# Minibinder variants against an iron-sulfur cluster assembly protein

The target was an iron-sulfur cluster assembly protein from Chloroflexota.

Target sequence: MVGIEIVLKAKPTLFSKPEIMIDEKRVYDALRTVYDPEFTMDIVELNMVKRVEIEGTRVIVDLVLTTPFCPMAPFIKLKVERAIRQAIPEVTEVVTHVLDEKWDPPDVLGPMEMVYPDFVNAQPLT

Starting minibinder: PDREEFRLILDMFRAASRMADYVRARAPAAARDLDRYERRFLRVARRAERTGDDDSLLRAFVDMHRYVRRIAAQL

The predicted pose of the binder on its target:
């Protein structure tokens, strides 16, 4: 029964679980309450959240926006900060970075003309 | 009172208005509709300043922004 000996040799002796402070799941749950104004989907479902990093009570969120040169970037950043602070009172700082990367739309949206609704179906006000 | 959301929506409108000016210059047939979108936004903004209804203001901005982008993409 040598297999058990190998496992025991590699195992560290930490028997108490660390206290959960701020975890990534809580941050993603908060982010699911933030919607892009042009869609009826949250920014997590829209694949706009690229990374969440947690440094003590500081949360860092990396975003990709659905359109280049989006004038809504400051608004979305404000909504992200508010959602995280409201859901996670322990957070003392939220840093949001808008990455210079092309948005990779989720498959549920379908063809690119659906992602850019100004392509086919936009109509002027009458 | 915290009016940061209201101020940001106004900043978004100013950016979209610069794109709308570009579109007016290159697609003058769209000017009437652009003027209507901008007037509607400003009317909703005056109301939102009094009432705090920033959700309606954001919707008015999105409607204008979508139209501006649609016409700009055809140029």
């Amino acid at each position: 029964m040598v297999g058990i000996e190998i496992v025991l040799k590699a195992k560290p002796t930490l028997f108490s679980k660390p206290e959960i402070m701020i975890d990534e799941k809580r941050v993603y749950d908060a982010l699911r309450t933030v919607y892009d104004p042009e869609f009826t989907m949250d920014i997590v479902e829209l694949n706009m959240v690229k990374r969440v990093e947690i440094e003590g009570t500081r949360v860092i969120v990396d975003l990709v926006l659905t359109t280049p040169f989006c004038p809504m970037a400051p608004f979305i950043k404000l909504k992200v900060e508010r959602a995280i602070r409201q859901a996670i009172p322990e957070v003392t700082e939220v840093v949001t970075h808008v990455l210079d990367e092309k948005w990779d739309p989720p498959d549920v949206l379908g063809p690119m003309e659906m992602v850019y609704p100004d392509f086919v179906n936009a109509q002027p006000l009458t | 009172p915290d009016r940061e959301e209201f101020r940001l929506i106004l900043d978004m409108f100013r950016a979209a208005s610069r794109m709308a000016d570009y579109v007016r210059a290159r697609a003058p047939a769209a000017a009437r509709d652009l003027d209507r979108y901008e007037r509607r936004f400003l009317r909703v903004a005056r109301r939102a300043e009094r009432t705090g209804d920033d959700d309606s203001l954001l919707r008015a901005f999105v409607d204008m922004h979508r139209y501006v982008r649609r016409i700009a993409a055809q140029l």

All structures and outcomes described here were predicted by computation, and none was measured in an experiment.

## R70V

R70V left predicted binding essentially unchanged. In the starting design, R70 on binder helix 3 lay against target D118 and A122, whereas the short valine only grazed D118. Binder R36, Y37 and R66 also lost their packing against target T126, L125 and E38, respectively, which suggests that these contacts contributed little. The starting design remained the parent.

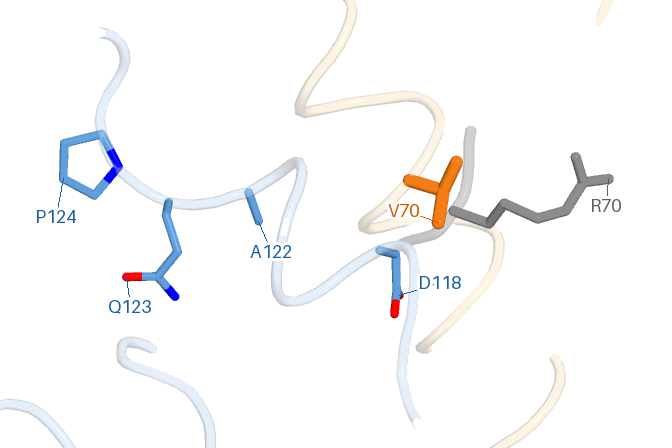
Close-up of R70V near target D118, A122, Q123 and P124, with the old side chain in gray, the new one in orange and target residues in blue. The close-ups each come from a single predicted structure, whose polar contacts are dashed; the text follows the consensus of the predictions, so the two can differ.

## E5R

The E5R variant was expected to be a much weaker binder than the parent. E5, on binder helix 1, had rested against target F75 and formed salt bridges with target K79 and R82. With arginine there, the complex could not be modelled reliably. A likely reason is that a positive side chain now faced a positive patch, replacing attraction with repulsion. The mutation was dropped.

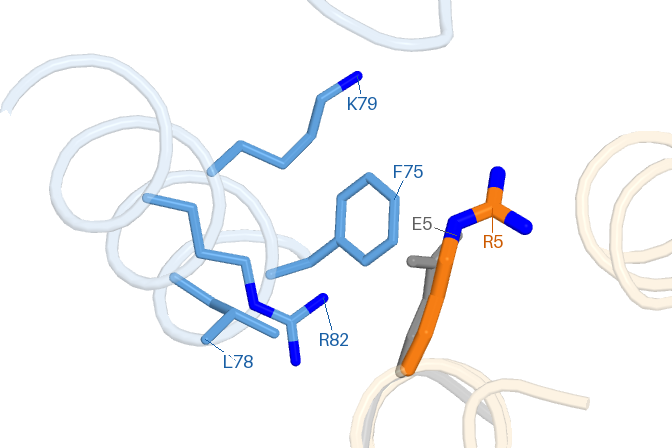
E5R beside target F75, L78, K79 and R82.

## M12F and R69L

Together, M12F and R69L were computed to be strongly unfavorable. M12 on binder helix 1 had nestled against target M72 and F75, and R69 on helix 3 had formed a salt bridge with target E38. No dependable binding arrangement emerged for the variant. A rigid ring might not fit where methionine did, and leucine cannot pair with a carboxylate, but this variant alone could not separate those effects. Neither mutation was kept.

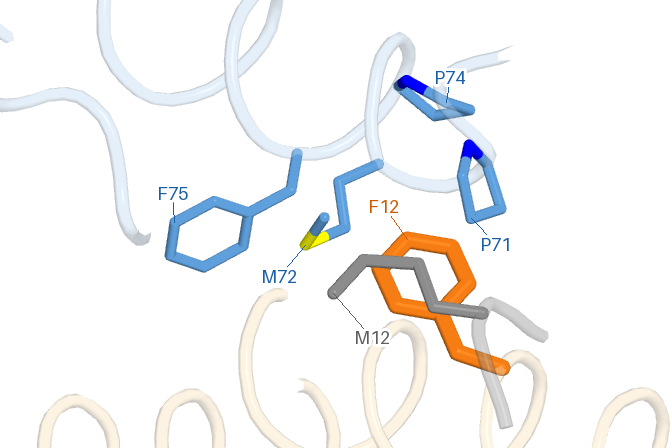
M12F shown with target P71, M72, P74 and F75.

## M12N and R59G

Combining M12N with R59G gave a far poorer predicted binder, with no well-defined position on the target. Asparagine put a short, polar side chain where M12 had covered the hydrophobic target residues M72 and F75. Binder R59 had only brushed target P37, although glycine could have destabilized helix 3 regardless of that contact. Either change could have contributed, and the parent was retained.

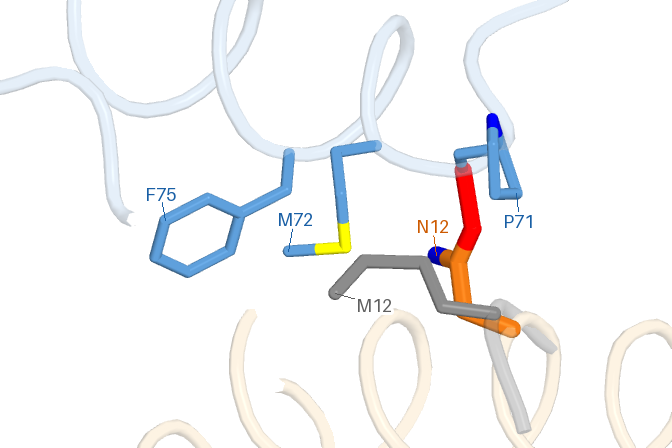
M12N near target P71, M72 and F75.

## M12F

On its own, M12F was computed to be highly unfavorable. The contacts of binder M12 with target M72 and F75 again gave way to an uncertain complex, so phenylalanine was enough to cause a large predicted loss without R69L. Hydrophobicity alone did not appear to satisfy this site, which probably suited the slender, flexible shape of methionine. M12 stayed in place.

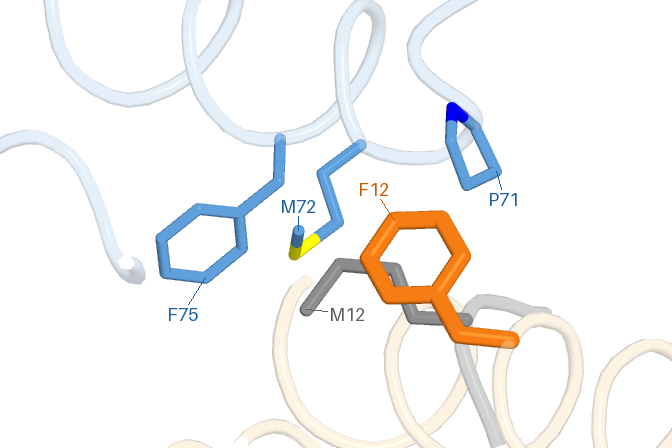
Close-up of M12F with target P71, M72 and F75.

## E5D and A73M

The variant carrying E5D and A73M was expected to bind about as well as the parent. Though shorter than glutamate, binder D5 preserved the packing on target F75 and the salt bridges to K79 and R82. On helix 3, A73 had made no consistent target contact, and methionine only skimmed target D118. Binder L8 gained contact with target F75, while binder D2 lost its salt bridge to R82. Either acid seemed acceptable at position 5, but the pair was not carried forward.

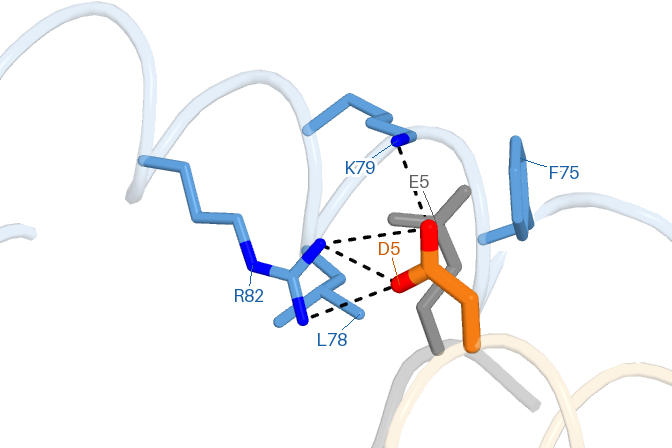
E5D alongside target F75, L78, K79 and R82.

## L8H

L8H produced a much poorer predicted binder. Binder L8, on helix 1, had sat against target P74 and L78, and the histidine variant could not be placed on the target with confidence. These target side chains offer no hydrogen-bonding partners, so a flat, polar imidazole was probably a poor substitute for an aliphatic group. The parent kept its leucine.

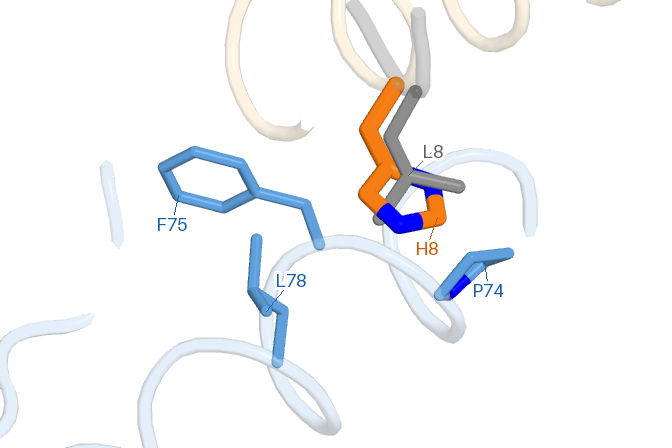
L8H next to target P74, F75 and L78.

## E5Q and I71R

With E5Q and I71R, the design was expected to be a stronger binder. Binder Q5 still lay against target F75, but a hydrogen bond to K79 replaced the salt bridges to K79 and R82. Position 71 on binder helix 3 made no lasting target contact as either isoleucine or arginine. The binder shifted on the target, and its R36 and Y37 came away from target T126 and L125.

These contacts did not readily explain the gain, and neither mutation could be credited alone. The result did suggest that position 5 need not be negatively charged. This variant became the parent.

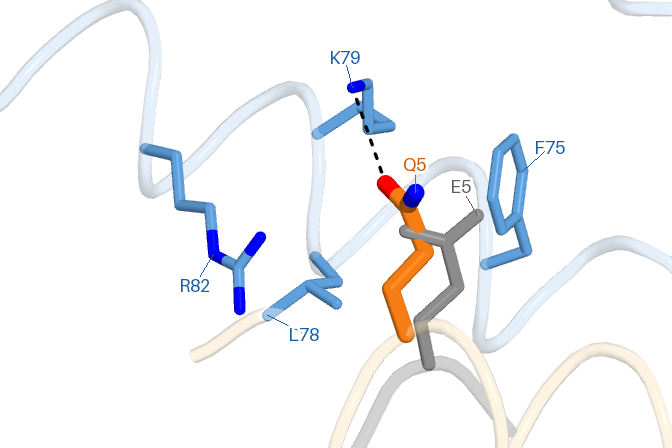
E5Q with target F75, L78, K79 and R82.

## Q5Y and L58I

Q5Y paired with L58I was computed to be very unfavorable. Binder Y5 spread across target F75, L78, K79 and R82 but gave up the hydrogen bond to K79. On helix 3, I58 touched target P37 as well as F75, where the parent's leucine had reached only F75. Binder R66 also lost a salt bridge to target E38 that was present in the parent. The wider packing may not have compensated for the lost polar interactions, or the β-branched isoleucine may have suited the helix less well. Both mutations were discarded.

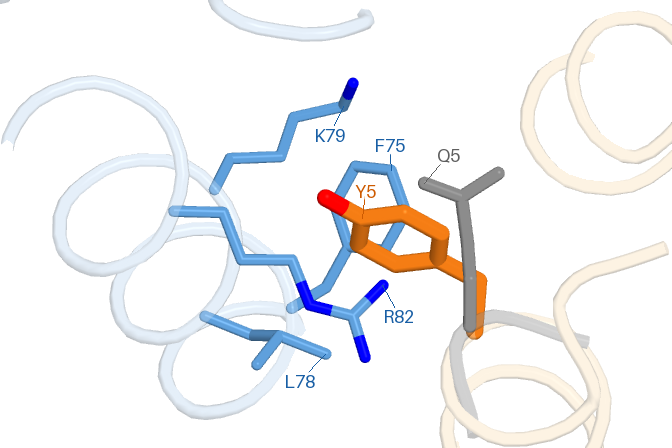
Q5Y against target F75, L78, K79 and R82.

## H65F

H65F made a better predicted binder. Histidine at this helix 3 position had contacted target P71, and phenylalanine kept that contact while extending to target M72. A fully nonpolar ring probably matched this proline and methionine surface better than imidazole did, with no polar atoms to strip of water. As the only change, H65F accounted for the gain, and it joined E5Q and I71R in the new parent.

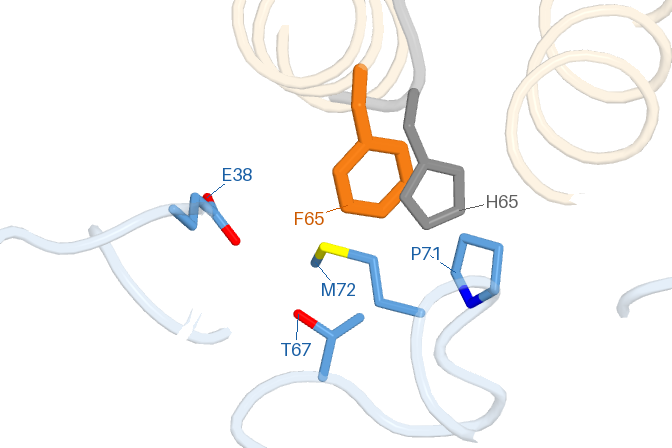
H65F among target E38, T67, P71 and M72.

## Q5Y and A72F

The combination of Q5Y and A72F was expected to be a weaker binder than the parent. Binder Y5 again traded the hydrogen bond with target K79 for packing across F75, L78, K79 and R82. A72 on binder helix 3 had lightly touched target Q123, while the larger phenylalanine found no stable target contact. Both tyrosine variants had now lost ground, hinting that position 5 preferred a smaller polar residue, though each carried a second mutation. The parent was unchanged.

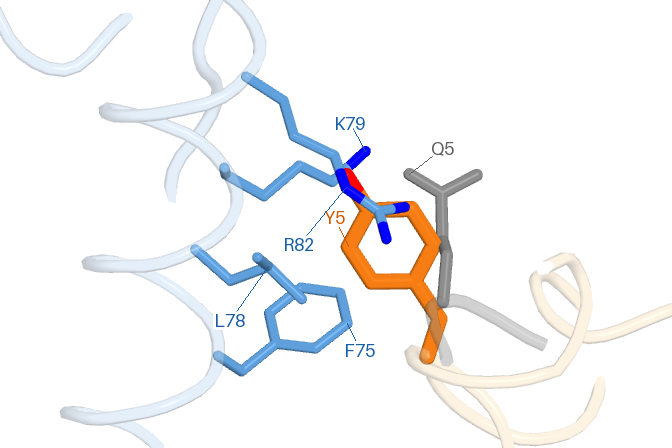
Q5Y in the vicinity of target F75, L78, K79 and R82.

## E4D and A72L

E4D together with A72L was computed to be unfavorable. In the parent, E4 on binder helix 1 lay against target L78 and formed a salt bridge with R82. Aspartate kept the charge but only grazed R82, probably because it was too short to do either job. Binder L72 made no consistent target contact, losing the faint touch of alanine on Q123. The shortened acid offered the more direct explanation, but a cost from enlarging position 72 could not be excluded. Neither change was adopted.

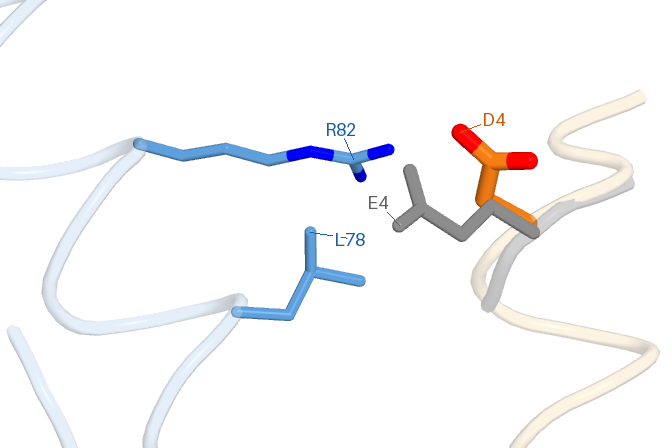
E4D near target L78 and R82.

## R66M

A poorer predicted binder resulted from R66M. Arginine at this helix 3 position had packed against target E38, formed a salt bridge with its side chain and donated a hydrogen bond to its backbone. Methionine preserved only the packing. The guanidinium group therefore appeared to matter beyond the mere presence of a long side chain, and R66 was retained.

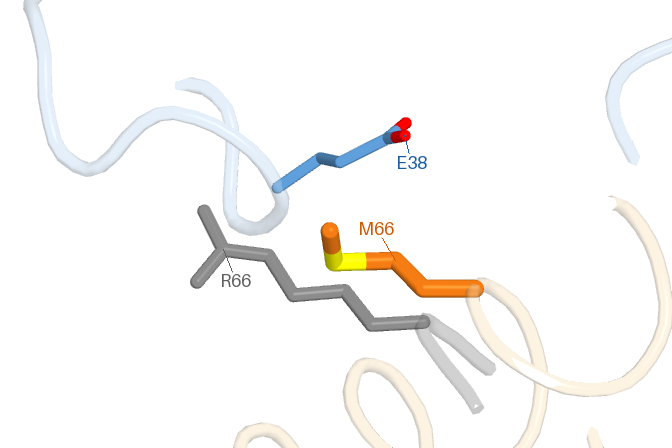
R66M beside target E38.

## Q5E and F61W

Q5E and F61W were computed to be roughly neutral as a pair. Restoring glutamate at binder position 5 brought back the salt bridges with target K79 and R82 and maintained contact with F75. On helix 3, W61 covered target P71 and M72 just as phenylalanine had, and binder A15 gained contact with P71. Both changes could have been neutral, or their effects could have cancelled. The parent continued with Q5 and F61.

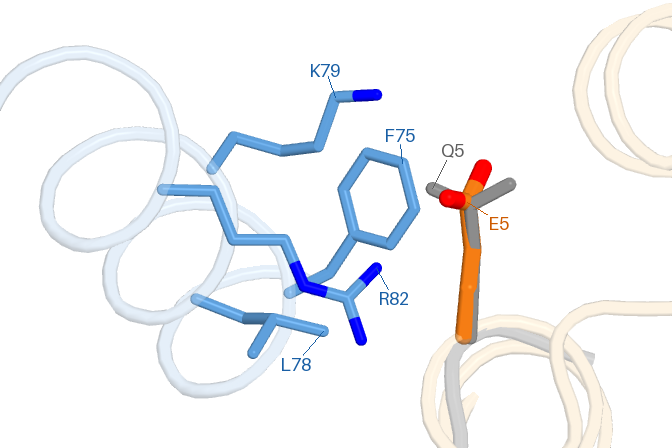
Q5E facing target F75, L78, K79 and R82.

## R59S and F61S

The R59S and F61S variant was expected to be a far weaker binder. Binder position 59 had no persistent target contact before or after the change. F61, by contrast, had covered target P71 and M72, and serine made no steady contact in its place. Removing the aromatic ring from this hydrophobic patch was the likelier cause, although the mutations were not tried separately. Both were rejected.

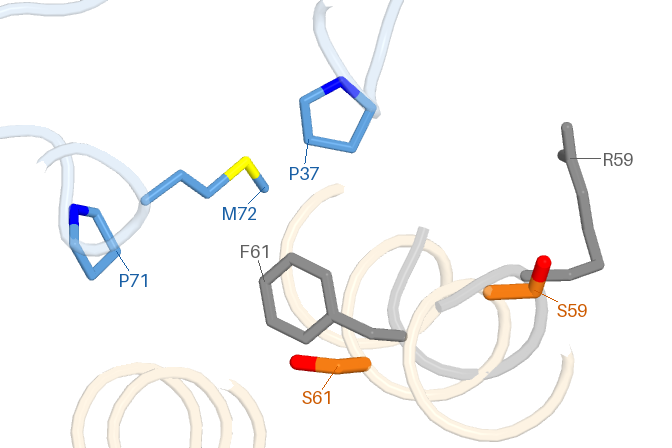
F61S and R59S with target P37, P71 and M72.

## A16T and F61W

A16T combined with F61W yielded a better predicted binder. A16 on binder helix 1 had made no regular target contact, and threonine just reached target P71. Binder W61 maintained the packing on target P71 and M72, while binder F65 gained contact with target C70. The two larger side chains may have tightened the fit around this part of the target. Since F61W had given no net gain alongside Q5E, and A16T was never tried alone, the improvement could be assigned only to the pair. Both entered the new parent.

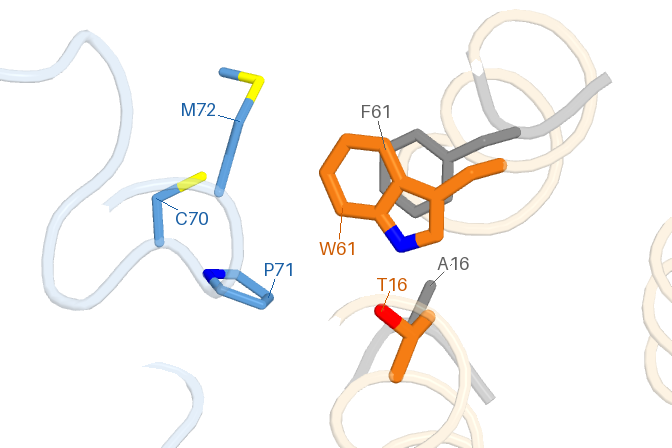
F61W and A16T around target C70, P71 and M72.

## I9A and F65I

Introducing I9A and F65I was computed to be severely unfavorable, and the binder's placement became uncertain. I9 on binder helix 1 had packed against target F75, and F65 in this parent spanned target T67, C70, P71 and L125. Alanine has much less reach than isoleucine, which in turn lacks the broad face of phenylalanine. Hydrophobic coverage probably shrank at both sites, though their shares of the loss were unknown. Neither mutation was carried forward.

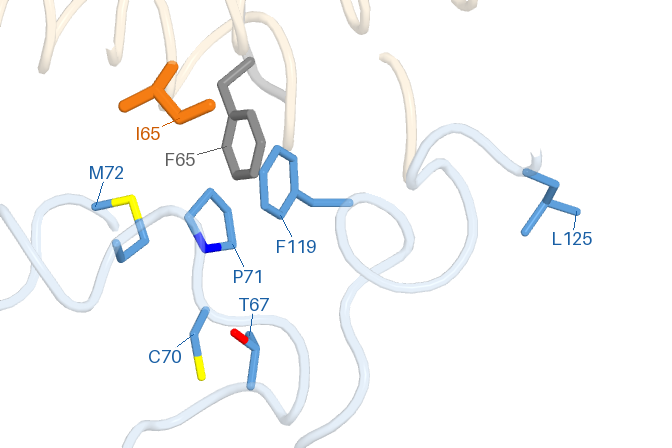
F65I with target T67, C70, P71, M72, F119 and L125.

## D2Y

The D2Y variant was expected to be a weaker binder. D2, in the loop preceding binder helix 1, had formed a salt bridge with target R82, whereas tyrosine made no sustained target contact. Binder F65 also lost its packing on target L125. An acid near the binder's N terminus seemed useful for holding on to the target's basic patch, and D2 was kept.

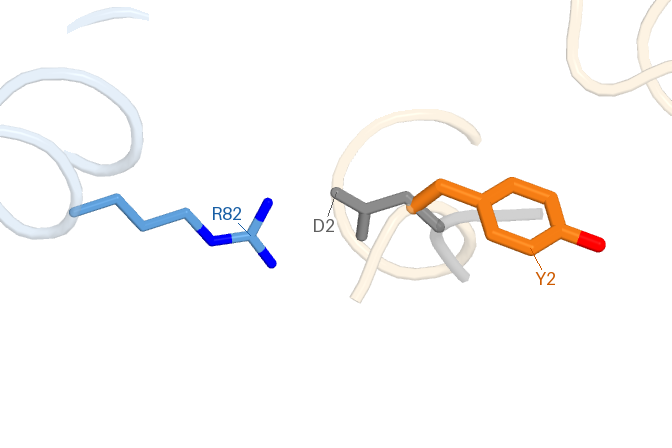
D2Y near target R82.

## I9L

I9L made no appreciable difference to predicted binding. Leucine at binder position 9 lay against target F75 as isoleucine had, although binder F65 lost contact with target L125. The site appeared to accept either branching pattern in an aliphatic side chain of this size. With no gain, the parent retained I9.

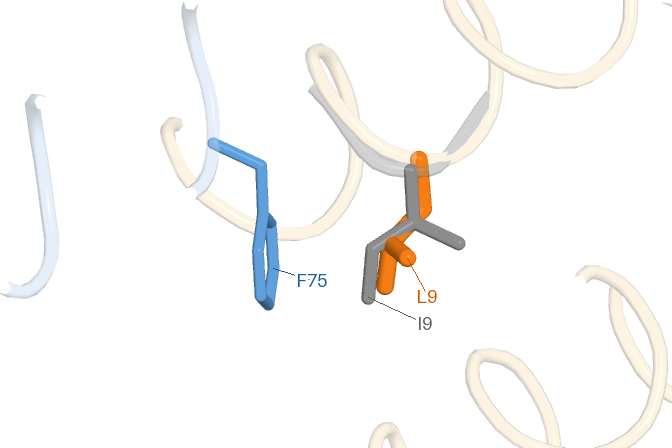
I9L next to target F75.

## Final design

The best design overall was the parent established by A16T and F61W, which also carried E5Q, I71R and H65F. It was expected to be a much stronger binder than the starting design, and its interface was modelled with confidence.

Final sequence: PDREQFRLILDMFRATSRMADYVRARAPAAARDLDRYERRFLRVARRAERTGDDDSLLRAWVDMFRYVRRRAAQL

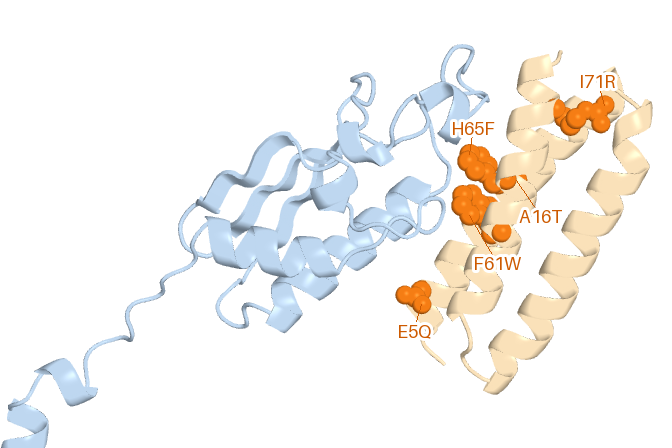
The whole final complex, with the target in pale blue, the binder in pale orange and the side chains that differ from the start as orange spheres.

## What the predictions favored for this target

The predictions favored a hydrophobic center formed by binder helices 1 and 3 over target P71, M72, P74, F75 and L78. On helix 1, this meant leucine at position 8, methionine at 12, and isoleucine or leucine at 9. On helix 3, it meant phenylalanine or tryptophan at 61 and phenylalanine in preference to histidine at 65, with the best design pairing W61 with T16. Binder L58 and V62 extended the packing to target P37, and M19 met target L125, but these positions were not tested individually.

Around that center, the predictions favored polar side chains matched to the target's charges. Target R82 was served by binder D2 and by E4, which was long enough to contact L78 too. Position 5, facing target K79, accommodated glutamine, glutamate or aspartate. On the acidic side, binder R66 engaged both the side chain and backbone of target E38. In the final model, binder R69 also formed salt bridges with target E38 and D118 and hydrogen bonds to T67 and Y116, though its contribution was never isolated.

The clearest changes to avoid, each computed to be unfavorable alone, were arginine at binder position 5, histidine at 8, phenylalanine at 12, tyrosine at 2 and methionine at 66. Paired mutations also cautioned against asparagine at 12, tyrosine at 5, smaller side chains at 4, 9, 61 and 65, and bulky ones at 72. Overall, the predictions favored a close hydrophobic fit with well-placed polar partners at its edges, and extra contact alone was not enough.